The surface that the binder covered on the Helicobacter zinc finger DksA/TraR C4-type domain-containing protein was built largely from loops, bordered by the N-terminus and parts of neighboring helices. It offered hydrophobic side chains, a few acidic ones, and backbone groups available for hydrogen bonding. The binder was an antibody Fv with a heavy chain (HC) and a light chain (LC), numbered here sequentially along each chain. All structures and binding outcomes below were computational predictions, and none came from an assay.

Target sequence: MIEKFRIILQERIQSIQSHINTATHSFAELHSDRAPDHADIVSINSQGLLNASILTQYQTELRETEYALKKLNEGTFGVCEMCGDFIEEKRLELKPHAKFCIICREIYEKDRK

Starting antibody: VH: QVQLVQSGAEVKKPGSSVKVSCKASGGTFIIRSVSWVRQAPGQGLEWMGWILLSLGEINYAQKFQGRVIITADESSNTAYMELNSLKSEDTAVYYCAKAQLYNTGDSFTDFIRVMKIWGQGTMVTVSS VL: DIVLTQTPLSLPVSLGDQASISCRSSQSLVHSDGSSALHWYLQKPGQSPKLLIYKASNRESGVPDRFSGSGSGTDFTLKISRVEAEDLGVYFCSQSYENTPLTFGAGTKLELK

A model of the two together, with the target as the first chain:
Amino acid sequence: MIEKFRIILQERIQSIQSHINTATHSFAELHSDRAPDHADIVSINSQGLLNASILTQYQTELRETEYALKKLNEGTFGVCEMCGDFIEEKRLELKPHAKFCIICREIYEKDRK
Amino acid sequence: QVQLVQSGAEVKKPGSSVKVSCKASGGTFIIRSVSWVRQAPGQGLEWMGWILLSLGEINYAQKFQGRVIITADESSNTAYMELNSLKSEDTAVYYCAKAQLYNTGDSFTDFIRVMKIWGQGTMVTVSS
Amino acid sequence: DIVLTQTPLSLPVSLGDQASISCRSSQSLVHSDGSSALHWYLQKPGQSPKLLIYKASNRESGVPDRFSGSGSGTDFTLKISRVEAEDLGVYFCSQSYENTPLTFGAGTKLELK
Repeated sequence: MIEKFRIILQERIQSIQSHINTATHSFAELHSDRAPDHADIVSINSQGLLNASILTQYQTELRETEYALKKLNEGTFGVCEMCGDFIEEKRLELKPHAKFCIICREIYEKDRK
Repeated sequence: QVQLVQSGAEVKKPGSSVKVSCKASGGTFIIRSVSWVRQAPGQGLEWMGWILLSLGEINYAQKFQGRVIITADESSNTAYMELNSLKSEDTAVYYCAKAQLYNTGDSFTDFIRVMKIWGQGTMVTVSS
Repeated sequence: DIVLTQTPLSLPVSLGDQASISCRSSQSLVHSDGSSALHWYLQKPGQSPKLLIYKASNRESGVPDRFSGSGSGTDFTLKISRVEAEDLGVYFCSQSYENTPLTFGAGTKLELK
């Protein structure tokens, strides 16, 4: 049933937003701590780079999940954007924001080199 | 931009067979589904059949049941339509077309097919 | 098989005229989401059919806005607000309702008076 994926996508959006809020708060706490020596500044900068990478990953996944929900509203959810055939249901159960079927995903990754 | 490029025109005798190819090119597209549609000179469009590999479906129009074989070869990115026991009334331009699928919200098996990409056509002439 | 009846079969026009083509289906083409599986194509001489309108009223990318489709269920209309020379040719309606065999209308030849 396609409607079960609407619930999954909506719940996934809420979960990702919660992770973004947590990562944003951790980033703010890290940068509000004042460290007077060089070793502390290096540690804070290293933690800041890691937190920014995690935040970027969540923001990307949020955009992809929101796009999948838009496709559900348009009638194109679960349709491969490259070949136009259906994406395997098991693949969608694991990755509901998938844009390509397994075969076309492999081709897409090859062409990006 | 994906294109469907078909094999060249053919002249055939009655009783023989023809196999028309349809190759996807100009993109990162794998042929997994295609419809075949023909058009006799001065006539309208006539659907012959469809293959959809994702659902394991092959459907032929009743008129062509038993004479048409539609296949797809993912490794060469080519679809084929073979029409056997040719008659003069099989003289036509044969088109391959790729559908965009739209789900209707009930299940993944409920969909609307829209033929968006068409090959250039293959003229098959059957004469003695 | 679902029969599509197009009227008129020939439509002589002058450039700049409004044109209207009807397609009637022998049964309803409405799916559970309310969309109709009725599509419009233009075939110019020596060319493949080209999609104009899908699902009754959605204009395909690159199709001028002087083309519009309307209707639902069994009665459908394609309108051209101001006919241009490149619009001349044969118009077909087509249906792809559920798993039924695809069928086409007989065509409407749009030609100069």

At the outset the contacts came from the HC rather than the LC. CDR-H1 and CDR-H2 lay mainly against the target loop from Met82 to Phe86, while CDR-H3 reached across Phe86 toward Gly75 and Ile2. Each design was made from the best one so far, called the parent.

HC R32N, in CDR-H1, was disfavored by the calculation. The arginine had rested against target Cys83 and formed a salt bridge with target Asp85, whereas the asparagine variant could not be placed on the target with confidence. Asparagine is shorter and neutral, so the loss of reach, charge or both probably mattered.

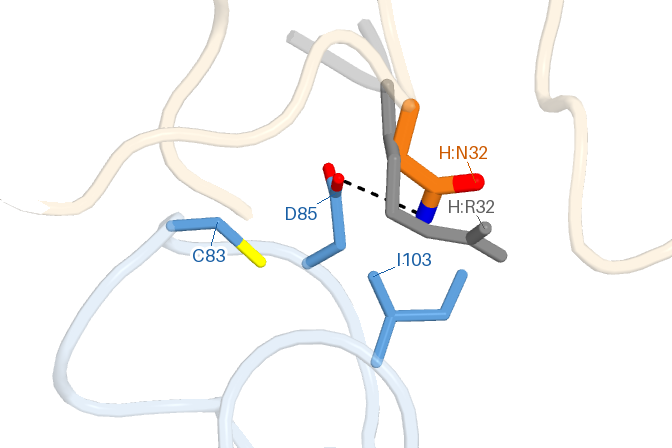
HC R32N, with the old side chain in gray, the new one in orange, and target Cys83, Asp85 and Ile103 in blue. The close-ups each come from a single predicted structure, whose polar contacts are dashed; the text counts only contacts that most of the models share.

The calculation disfavored HC K98H, at the base of CDR-H3. The lysine had donated a hydrogen bond to the backbone of target Cys83, and with histidine no reliable binding arrangement emerged. A short, rigid imidazole presumably could not put a donor where the long, flexible lysine had.

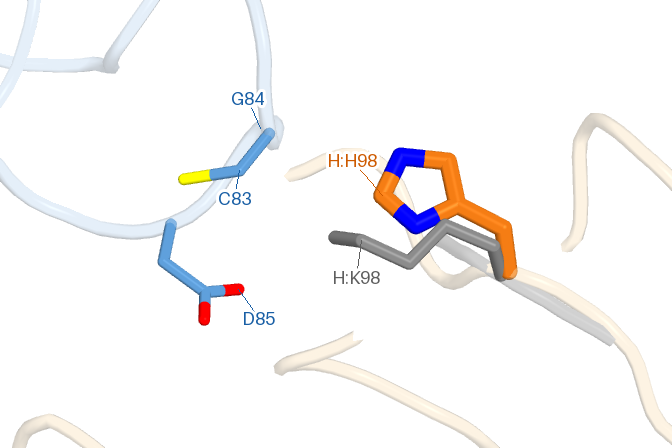
HC K98H, with the variant laid onto the parent's pose beside target Cys83, Gly84 and Asp85.

HC S107D, in CDR-H3, was neither favored nor disfavored. The serine had only grazed target Ile2. The aspartate settled against target Met1, but neighboring HC Phe108 lost its contact with target Phe5. The gain and the loss may have offset each other, and the parent kept its serine.

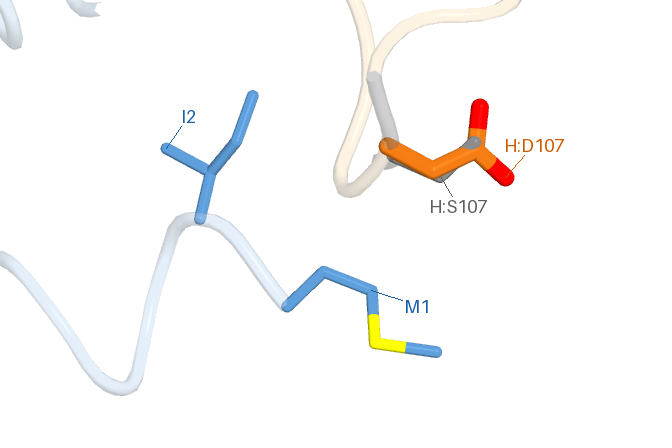
HC S107D near target Met1 and Ile2.

HC L55P, in CDR-H2, was favored by the calculation and became the new parent. The leucine had leaned on target Phe86, yet the proline made no lasting contact with the target, so the contacts did not explain the gain. One possibility was that proline, by restricting the backbone, held the loop in a more suitable shape.

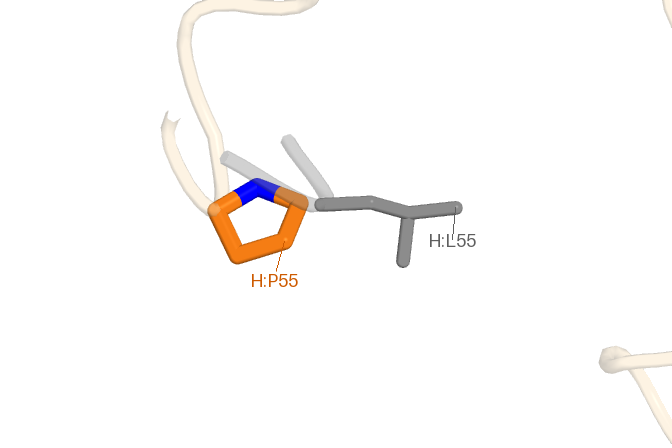
HC L55P, with the old binder laid onto the new pose.

Enlarging a CDR-H3 aromatic residue with HC F111W was disfavored. The phenylalanine had packed against target Phe86. Tryptophan kept that contact and added target Val79, but HC Phe108 lost the contact with Phe86 that it made in this parent. The larger ring may have crowded a site shared by several binder side chains, outweighing the extra surface it touched.

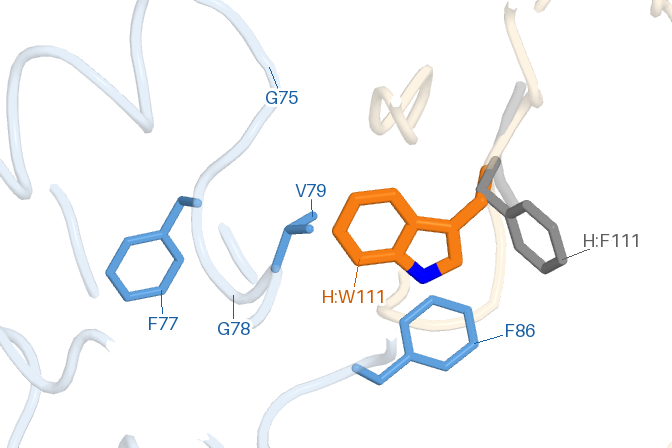
HC F111W among target Gly75, Phe77, Gly78, Val79 and Phe86.

HC N103G, in CDR-H3, was strongly disfavored. The asparagine had lain against target Ile2, Gly75 and Phe86. Its backbone had hydrogen-bonded to that of Gly75, and its side chain to the target backbone at Gly75 and Phe77. The glycine variant gave no trustworthy pose. Removing the side chain probably emptied a packing site while making the loop more flexible.

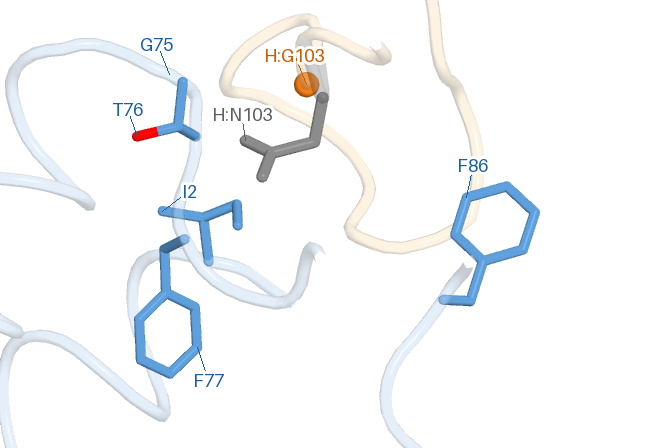
HC N103G with target Ile2, Gly75, Thr76, Phe77 and Phe86.

The calculation disfavored HC F111V. Valine still reached target Phe86, as phenylalanine had, but HC Leu52 came away from target Asp85. A small branched side chain likely covered Phe86 less well than an aromatic ring. Since tryptophan had also fared worse, phenylalanine appeared to be a good match for the available space.

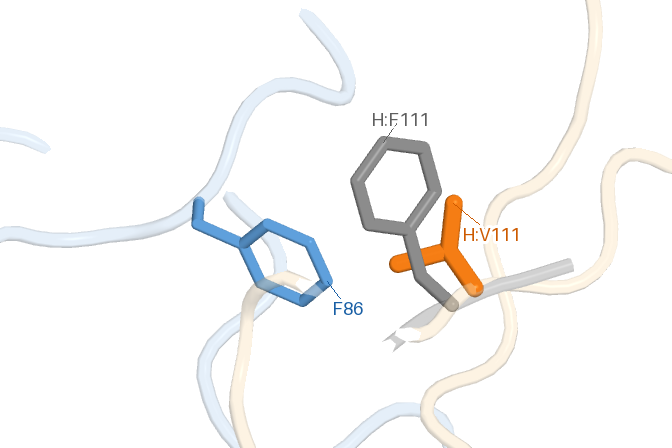
HC F111V beside target Phe86.

HC L53R, in CDR-H2, was favored and was carried forward with L55P. The leucine had made no consistent contact with the target. The arginine just brushed target Asp85, while HC Leu52 lost its packing against that residue. So light a touch was a thin explanation, but opposite charges attract over a distance, and a positive group near the aspartate plausibly helped.

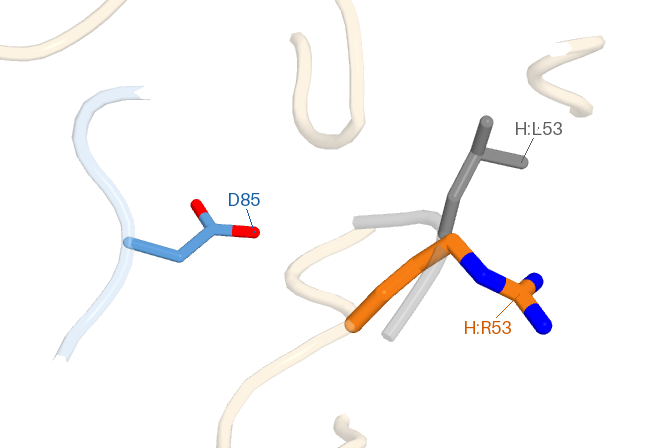
HC L53R beside target Asp85.

HC D106N, in CDR-H3, made no appreciable difference and was not kept. The aspartate had packed against target Met1, hydrogen-bonded to the backbone of target Glu3, and shared a backbone-to-backbone hydrogen bond with target Ile2. Asparagine retained only the bond to Ile2. In this parent, a neutral polar residue of similar shape apparently sufficed despite the lost contacts.

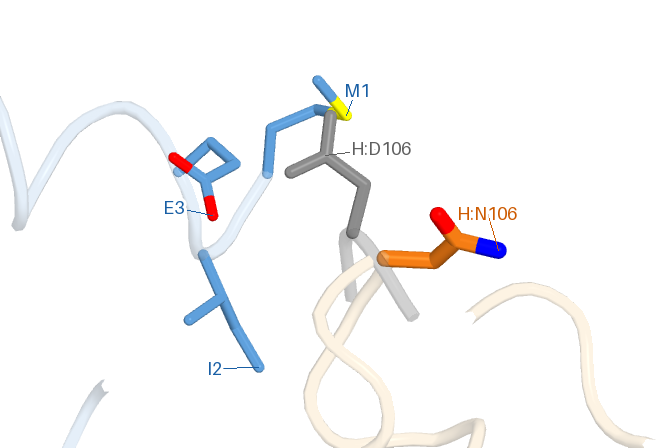
HC D106N next to target Met1, Ile2 and Glu3.

A proline in CDR-H3, HC L101P, was strongly disfavored by the calculation. The leucine had been one of the side chains around target Phe86, and the variant could not be confidently positioned. Proline has less reach, lacks a backbone NH and limits backbone angles, so it may have both removed packing and distorted the loop that carried much of the interface.

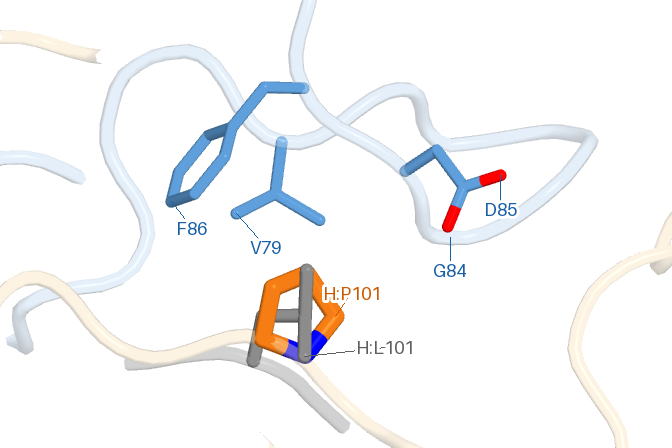
HC L101P with target Val79, Gly84, Asp85 and Phe86.

The calculation favored HC N103V, which joined L53R and L55P in the parent. Valine gave up asparagine's side-chain hydrogen bonds and its packing against target Gly75, but kept the backbone bond to Gly75 and the packing against target Ile2 and Phe86. Elsewhere, HC Arg53 gained a salt bridge with target Asp85, and HC Phe108 reached target Gly78. Taken with the glycine result, this suggested that the position needed a compact side chain to fill a hydrophobic space more than it needed an amide. Valine's beta branching may also have steadied the loop.

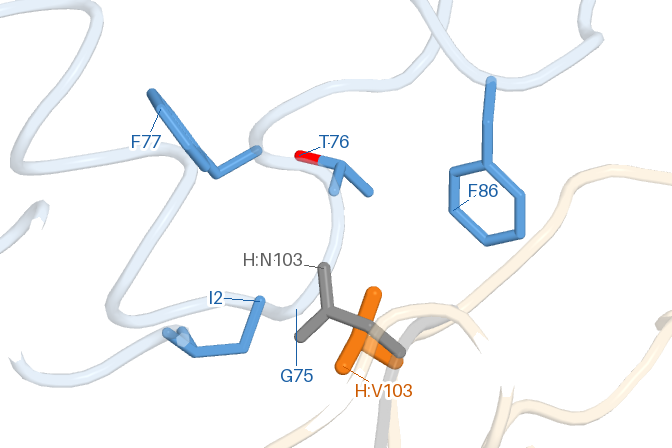
HC N103V among target Ile2, Gly75, Thr76, Phe77 and Phe86.

HC T28A, in CDR-H1, came out about level with the parent and was not adopted. Threonine had only skimmed target Met82, and alanine lay just as lightly against target Glu81 and Met82, as might be expected at the rim of an interface. HC Arg53 lost its packing and salt bridge with target Asp85 at no evident cost, which suggested that this close pairing was not essential.

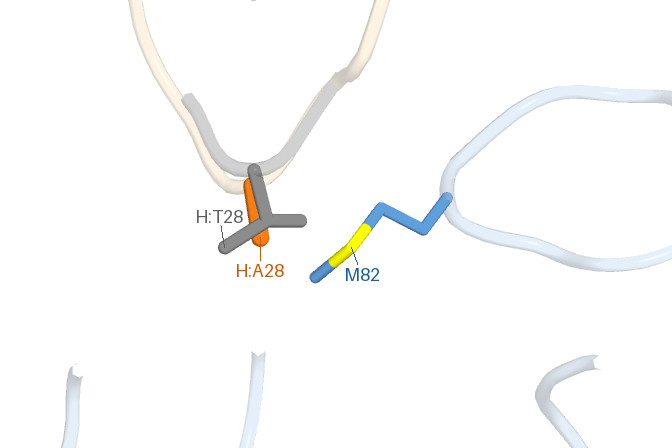
HC T28A near target Met82.

HC D106I was heavily disfavored. In this parent the aspartate had packed against target Met1, with its backbone hydrogen-bonded to those of Met1 and Ile2, and its side chain to the target backbone from Met1 to Glu3. Isoleucine kept only the backbone bond to Ile2, and HC Arg53 lost its hold on target Asp85. Asparagine had been tolerated with that same lone bond, though in an earlier parent, so lost contacts were an incomplete explanation. A bulky nonpolar group was probably a poor neighbor for the exposed NH groups at the start of a helix, which need polar partners or water.

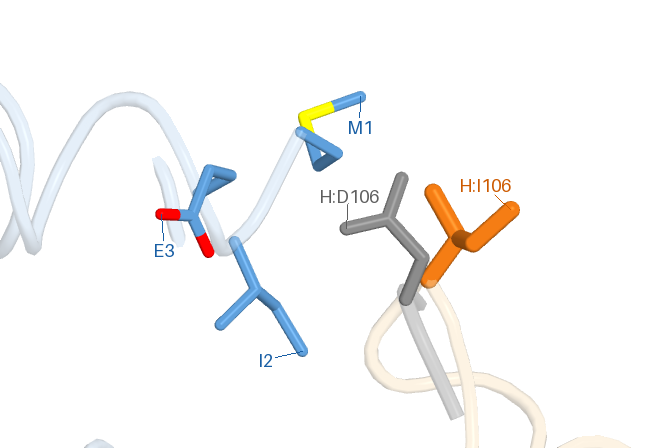
HC D106I next to target Met1, Ile2 and Glu3.

The calculation strongly disfavored HC F108P, in CDR-H3. The phenylalanine had nestled among target Ile2, Phe77, Gly78, Phe86 and Leu92, whereas proline held no stable contact. HC Val103 also left target Phe86, and HC Asp106 lost hydrogen bonds to target Ile2 and Glu3. New packing of HC Leu101 against target Val79 and HC Tyr102 against target Gly75 did not compensate. The change seemed both to vacate a hydrophobic pocket and to shift the surrounding loop.

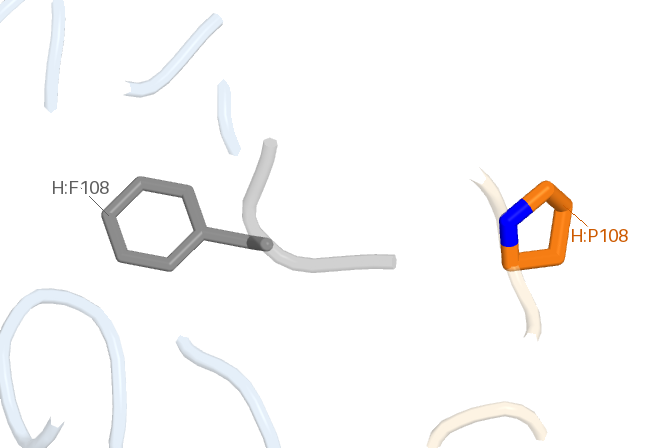
HC F108P, with the old binder laid onto the new pose.

HC F108Y was disfavored. Tyrosine preserved packing with target Ile2, Gly78, Phe86 and Leu92 and added Met1, but hydrogen-bonded to the backbone of target Phe77 instead of packing against that residue. HC Leu101 gained contact with target Val79, while HC Ile30 lost target Ile107. Fitting a hydroxyl into this largely nonpolar site may have cost more than the new bond returned.

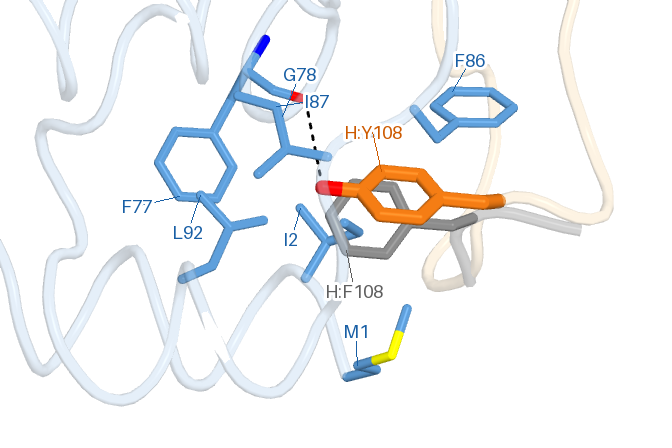
HC F108Y among target Met1, Ile2, Phe77, Gly78, Phe86, Ile87 and Leu92.

The best design overall carried HC L53R, L55P and N103V. The calculation favored it by a large margin over the starting antibody, although its interface was predicted with only moderate confidence.

Final antibody: VH: QVQLVQSGAEVKKPGSSVKVSCKASGGTFIIRSVSWVRQAPGQGLEWMGWILRSPGEINYAQKFQGRVIITADESSNTAYMELNSLKSEDTAVYYCAKAQLYVTGDSFTDFIRVMKIWGQGTMVTVSS VL: DIVLTQTPLSLPVSLGDQASISCRSSQSLVHSDGSSALHWYLQKPGQSPKLLIYKASNRESGVPDRFSGSGSGTDFTLKISRVEAEDLGVYFCSQSYENTPLTFGAGTKLELK

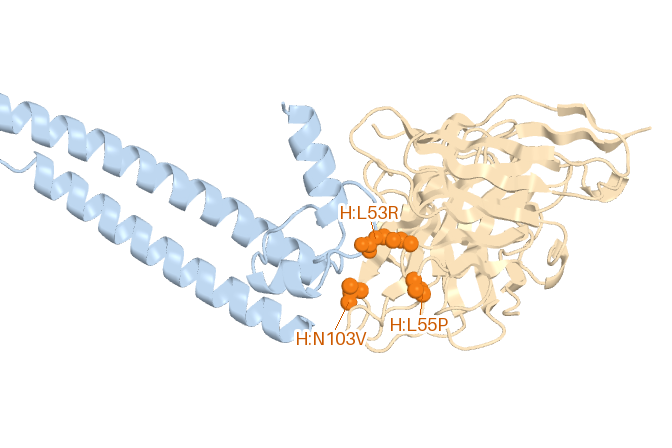
The whole final complex, with the target in pale blue, the binder in pale orange, and the side chains changed from the start as orange spheres.

The predictions favored a binder that brought well-fitted nonpolar side chains to the surface around target Ile2 and Phe86. HC Leu101, Val103, Phe108 and Phe111 supplied them. Phenylalanine was preferred to tyrosine or proline at HC position 108, and to tryptophan or valine at 111. Around this core, the predictions favored polar partners for the target backbone: the long HC Lys98 for target Cys83, and aspartate or asparagine at HC position 106 for the N-terminus. Arginine was preferred at HC positions 32 and 53, near target Cys83 and Asp85, and proline at 55, while 28 and 107 tolerated the changes tried. The changes to avoid most were those that put glycine or proline at the packing positions of CDR-H3, or a bulky hydrophobic side chain against the target's N-terminal backbone.